The target was a phasin domain-containing protein from Actibacterium, possibly a single domain of it.

Target sequence: MSTKTPLSIFPAGDTEGFSALSTFGTSIMENMGRYGTEVVEFMSLRLQEDFKTQHELMQCRDMSKLAEIQSRYLKTAMDQYSAETGKLMKMGTEIFGDAFKNAKS

Starting minibinder sequence: SLLRRLFDFGLSLNIRVMAPQAAKWFAEQGDEESAREMLRLAEEAREAAKNGDTDKLFETEDRVYSLVLN

Every binding outcome here was judged from the interface in a predicted structure, so structures and outcomes alike were computed, not measured.

The first mutant carried A22N, which was computed to be strongly unfavorable. A22, in the binder's first helix, had rested against target M63, but with asparagine the binder could not be placed reliably. A larger, polar side chain probably fitted poorly against the nonpolar methionine. The starting design remained the template, the best design so far and the basis for further edits.

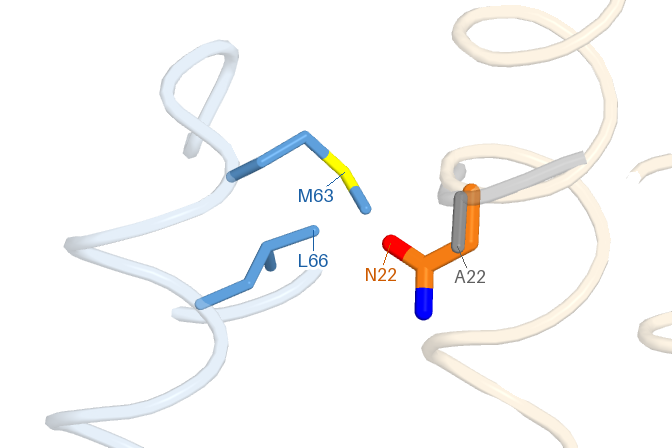
A22N near target M63 and L66, with the mutant laid onto the earlier pose (old side chain gray, new one orange, target residues blue). Each close-up shows one of several predicted models, with close polar atoms joined by dashes; the text counts only contacts that most of the models share.

With L13K and Q21E together, predicted affinity decreased sharply. Lysine still touched target Q54, as leucine had. Binder Q21 had lain against target M58 and hydrogen-bonded to its backbone, whereas glutamate made no lasting contact. The binder shifted, losing the links from its G10, A22 and Y65 to target Y73, M63 and A67, respectively. Glutamate lacks glutamine's hydrogen-bond donor, a possible cause, though this pair could not separate the edits.

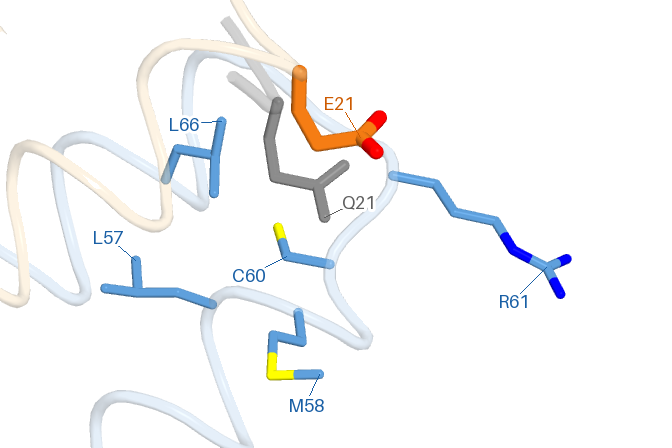
Q21E with target L57, M58, C60, R61 and L66.

G10A was computed to be highly unfavorable. The binder's backbone at G10 had hydrogen-bonded to target Y73, while alanine only grazed target D50 and Y73. Binder L3 gained a contact with target Y81, but L6 and F7 lost their backbone hydrogen bonds to it. Even a methyl group seemed enough to keep the helix from settling close to these tyrosines.

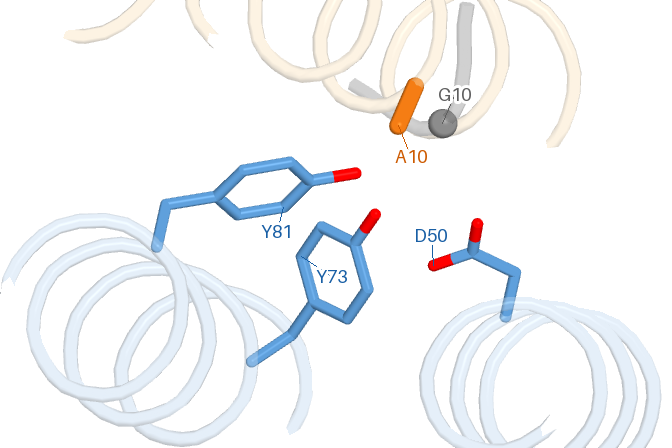
G10A with target D50, Y73 and Y81.

A large decrease in predicted affinity followed F7I. The binder's phenylalanine had lain against target M78 and Y81, with its backbone hydrogen-bonded to Y81, and isoleucine left no dependable model of the complex. Both residues are hydrophobic, so shape probably mattered: a short, branched side chain cannot cover the same surface as a flat ring.

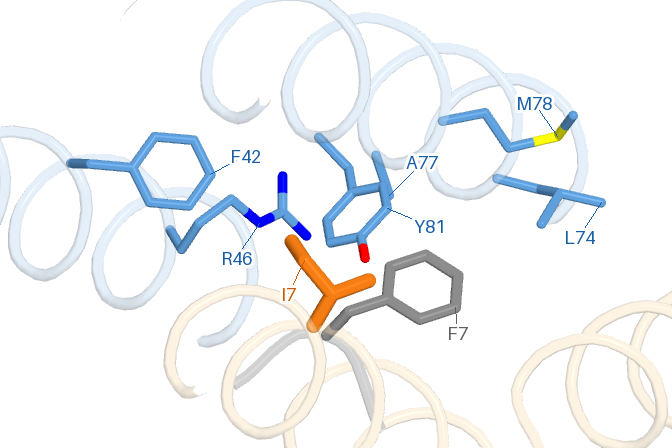
F7I with target F42, R46, L74, A77, M78 and Y81.

The next mutant combined L13K with F58L, and predicted affinity increased. Lysine kept leucine's contact with target Q54. In the binder's third helix, F58 had only brushed target L74 and M78, and leucine brushed L74 alone. Binder L11 gained a contact with target Y73, while Q21 no longer rested on target M58. These small changes did not clearly explain the gain, and neither edit could be credited alone. Both were carried into the new template.

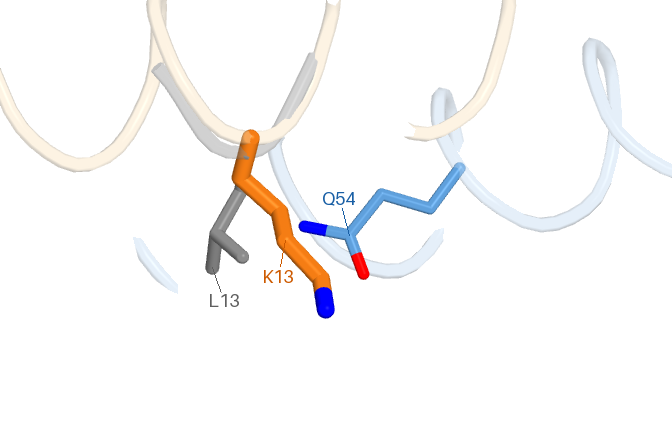
L13K beside target Q54.

W25I was computed to be favorable. Tryptophan, in the binder's first helix, had contacted only target M63, whereas isoleucine lay against R61, D62 and M63, where a target loop meets a helix. Binder Q21 also regained its contact with target M58 and added one with L66. The more compact side chain probably let this part of the helix nestle closer. The template now held L13K, W25I and F58L.

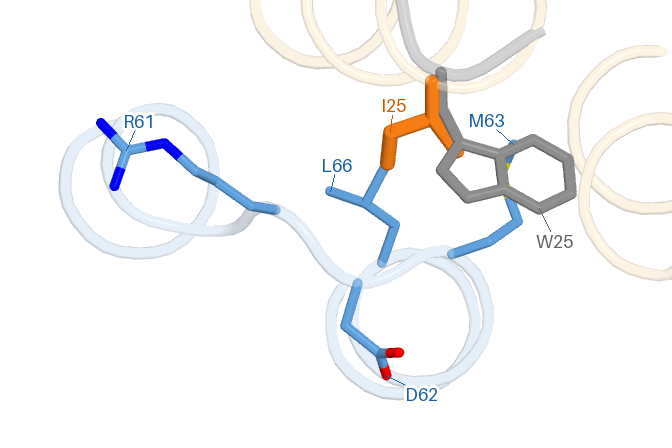
W25I with target R61, D62, M63 and L66.

Predicted affinity decreased steeply with E61D. From the binder's third helix, E61 had hydrogen-bonded to target Q70 and rested against Q70 and L74. Aspartate held no stable contact, and the binder moved, parting its L6 from target F42 and breaking its backbone hydrogen bonds from L6 to target Y81 and G10 to target Y73. The charge was unchanged, so a side chain one carbon shorter probably lacked the reach.

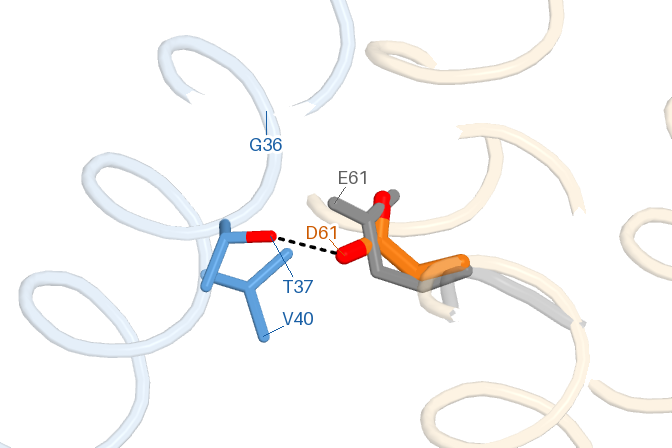
E61D near target G36, T37 and V40, with the old binder laid onto the new pose.

L6H left predicted affinity essentially unchanged. The binder's leucine had touched target F42, M43, R46 and Y81. Histidine retained the M43 contact and the backbone hydrogen bond to Y81, and added another hydrogen bond to that tyrosine. Binder L2 picked up target M43, but F7 lost its backbone bond to target Y81 and K13 left target Q54. Gains and losses apparently balanced, and the edit was not kept.

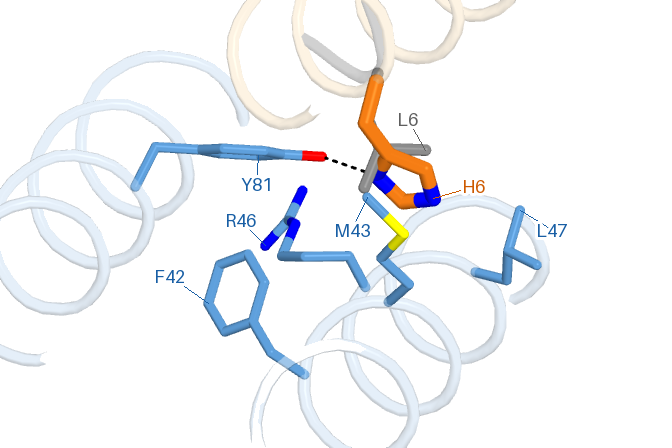
L6H with target F42, M43, R46, L47 and Y81.

For N14A, the computed effect was severely unfavorable. Binder N14 lay against target Y73 in the template, and in the starting design it had also hydrogen-bonded to target Q70. With alanine, no trustworthy binding position emerged. Asparagine's size and polar amide may both have suited this spot in the middle of the interface.

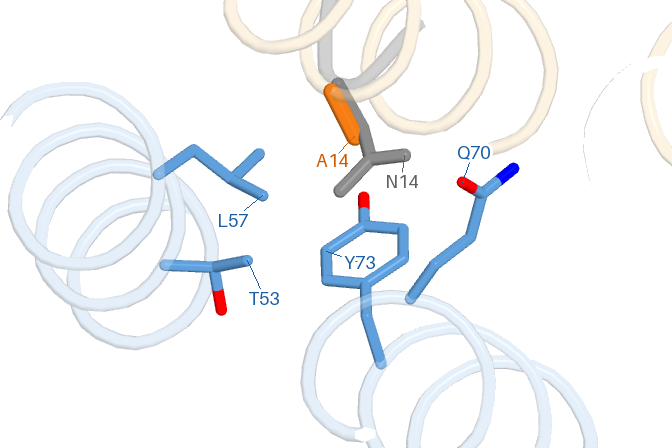
N14A near target T53, L57, Q70 and Y73, with the mutant laid onto the earlier pose.

L6F was computed to be roughly neutral. Like leucine, phenylalanine touched target M43, R46 and Y81, but it exchanged F42 for L47. Binder L2 gained target M43, while the backbone hydrogen bonds from binder positions 6 and 7 to target Y81 disappeared. As with histidine, the site seemed to accept a single ring without benefit, and the template kept its leucine.

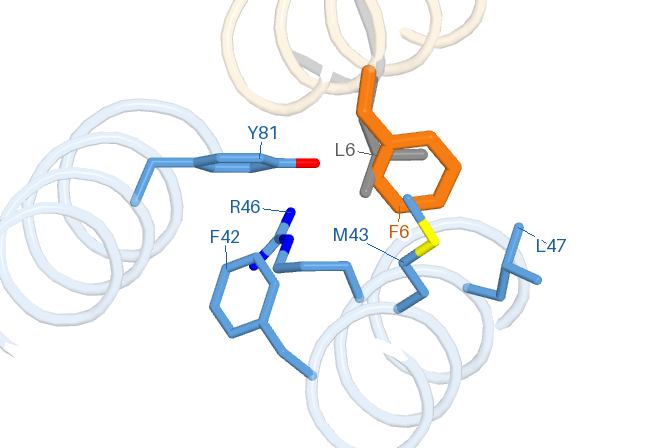
L6F with target F42, M43, R46, L47 and Y81.

Pairing F26L with V68W decreased predicted affinity greatly. Binder F26 and V68 had met target M63 from the first and third helices, with V68 also touching target A67. The mutant's placement was too uncertain to show new contacts. Leucine may have left a gap, or tryptophan may have crowded the site, but the effects could not be separated.

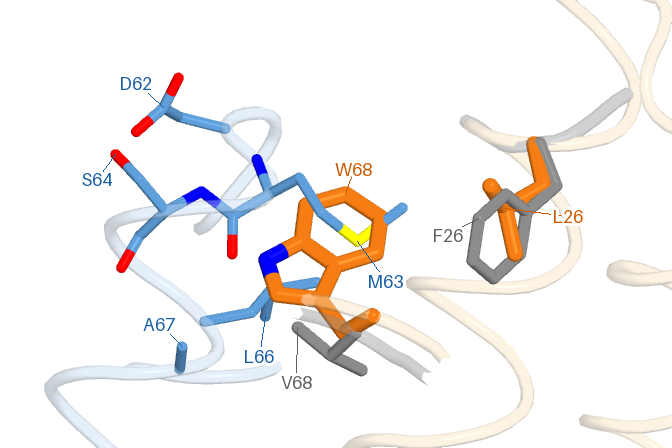
V68W and F26L near target D62, M63, S64, L66 and A67, with the mutant laid onto the earlier pose.

L6E and E61D together were computed to be very unfavorable. No reliable complex formed in the prediction to replace binder L6's contacts around target F42 and Y81, or binder E61's with target Q70 and L74. A charge might sit poorly in the largely nonpolar surroundings of position 6. However, E61D had already caused a large predicted loss alone, so little could be concluded about L6E.

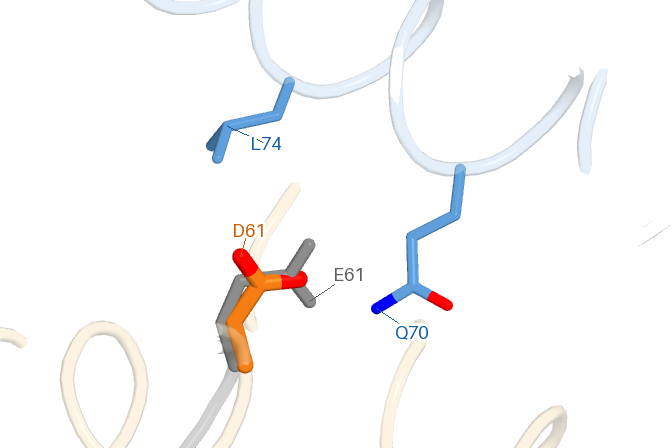
E61D near target Q70 and L74, with the mutant laid onto the earlier pose.

When N14M was combined with V68L, predicted affinity decreased drastically. Binder N14 had rested on target Y73, and V68 on target M63 and A67, but the mutant could not be positioned with confidence. Methionine, like alanine before it, removed the amide at position 14, consistent with a need for asparagine. Crowding by the longer leucine at position 68 was also possible.

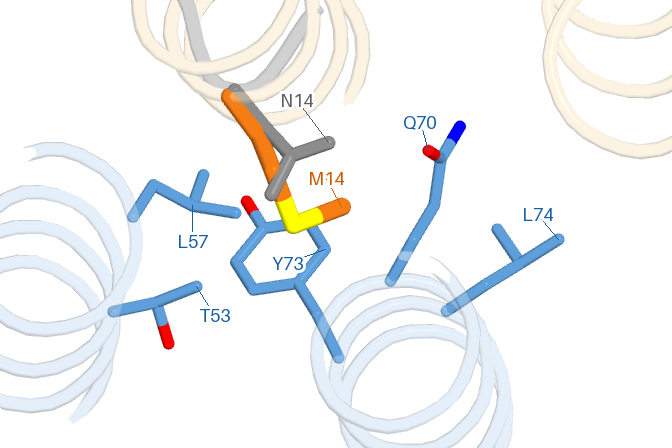
N14M near target T53, L57, Q70, Y73 and L74, with the mutant laid onto the earlier pose.

V17L was computed to be unfavorable. The binder's valine had touched target Q54 and L57, while leucine kept only Q54. Binder F7 gained a contact with target A77 but lost its backbone hydrogen bond to target Y81, and Q21 recovered its bond to the backbone of target M58. Valine branches closer to the backbone, which probably made a snugger fit against L57.

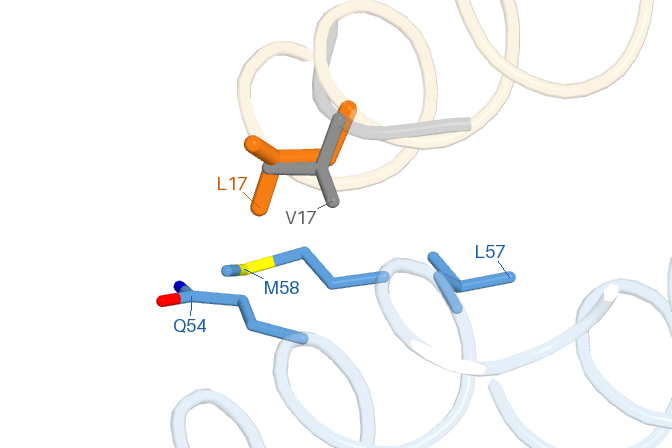
V17L with target Q54, L57 and M58.

The mutant bearing L6W and I25D showed a large decrease in predicted affinity. Binder L6 had sat against target F42, M43, R46 and Y81, and I25 against target R61, D62 and M63, but the new complex was too uncertain to interpret. Tryptophan may have been too bulky where single rings had fitted. Alternatively, aspartate may have been poorly suited to nonpolar M63 and acidic D62.

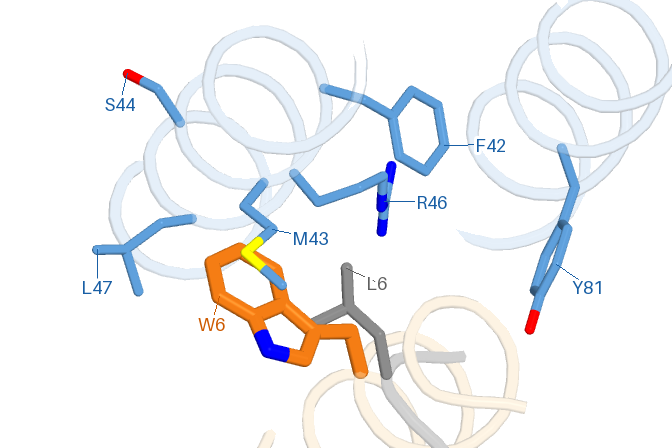
L6W with target F42, M43, S44, R46, L47 and Y81.

On its own, Q21E was computed to be strongly unfavorable. In the template, binder Q21 lay against target M58 and L66, and glutamate left the binder without a credible placement. The two side chains are almost the same size, so the likely cost was a negative charge against nonpolar residues, perhaps along with the missing donor. This also pointed to Q21E as the cause of the earlier loss when paired with L13K.

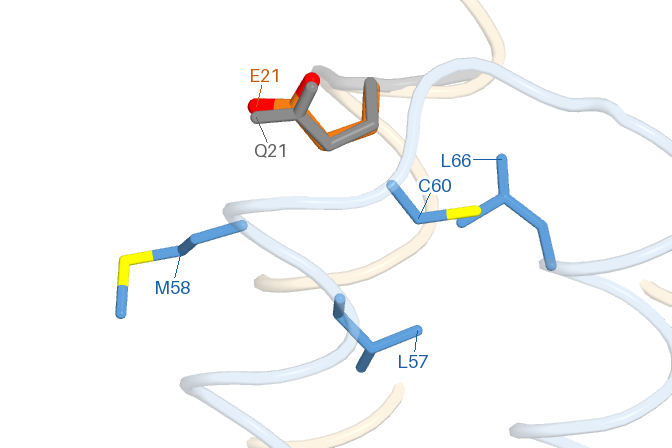
Q21E near target L57, M58, C60 and L66, with the mutant laid onto the earlier pose.

With L2I and M18Y, predicted affinity decreased by a wide margin. Binder L2 had scarcely reached target V39, whereas M18 had fitted against target L57, L66 and Q70. No convincing arrangement was found for the mutant. A rigid tyrosine replacing a flexible, well-surrounded methionine seemed the likelier cause, though neither edit was tried alone.

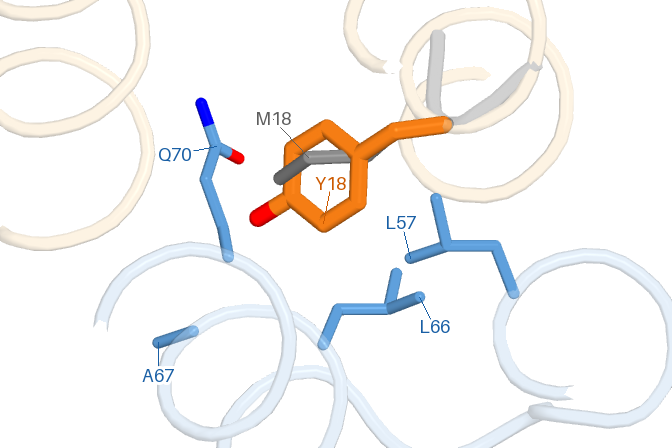
M18Y near target L57, L66, A67 and Q70, with the mutant laid onto the earlier pose.

Q21E together with Y65R was computed to be highly unfavorable. Binder Q21 had contacted target M58 and L66, and Y65, in the third helix, had covered target A67 and S71. The mutant's position on the target was unresolved. Since Q21E alone was enough for a large predicted loss, the effect of trading the aromatic ring for arginine remained unknown.

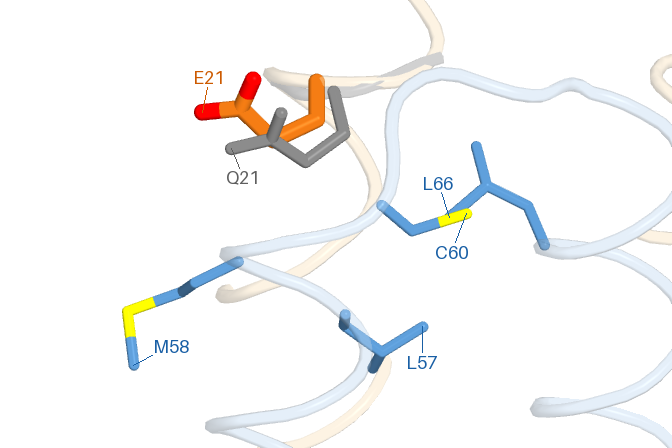
Q21E near target L57, M58, C60 and L66, with the mutant laid onto the earlier pose.

The best design overall carried L13K, W25I and F58L. Its predicted affinity was greatly increased over the start, and its interface was modelled with confidence.

Final sequence: SLLRRLFDFGLSKNIRVMAPQAAKIFAEQGDEESAREMLRLAEEAREAAKNGDTDKLLETEDRVYSLVLN

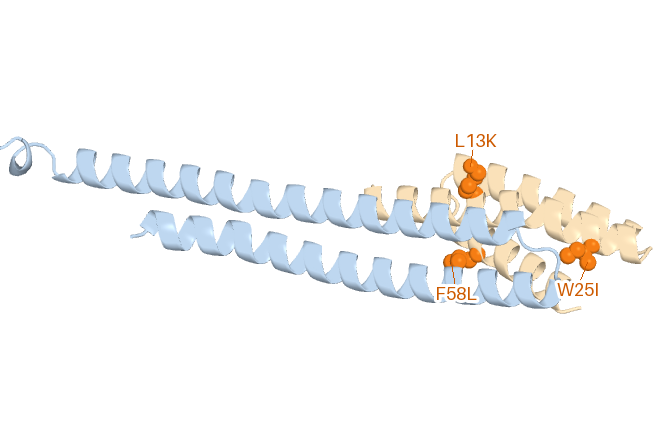
The whole final complex, with the target pale blue, the binder pale orange and the side chains that differ from the start as orange spheres.

Against this target, the predictions favored a closely fitted first helix supported by the third. At one end, binder L3, L6 and F7 covered the patch around target F42, M78 and Y81. Position 7 preferred its aromatic ring, while position 6 accepted leucine, histidine or phenylalanine. In the middle, the predictions favored glycine at binder position 10 and asparagine at 14 against target Y73, with compact valine at 17 against target L57. Binder L11 and M18 added hydrophobic contacts, and lysine at 13 with leucine at 58 was favored as a pair.

At the other end, the preferred binder had neutral glutamine at 21 beside target M58 and L66, and small alanine at 22 and isoleucine at 25 against target M63, flanked by binder F26 and V68. Its third helix supplied Y65 over target A67 and S71, and a glutamate at 61 long enough to reach target Q70. The changes to avoid, according to the predictions, were added bulk at binder positions 10, 17 and 22, a negative charge at 21, and shorter side chains at 7, 14 and 61.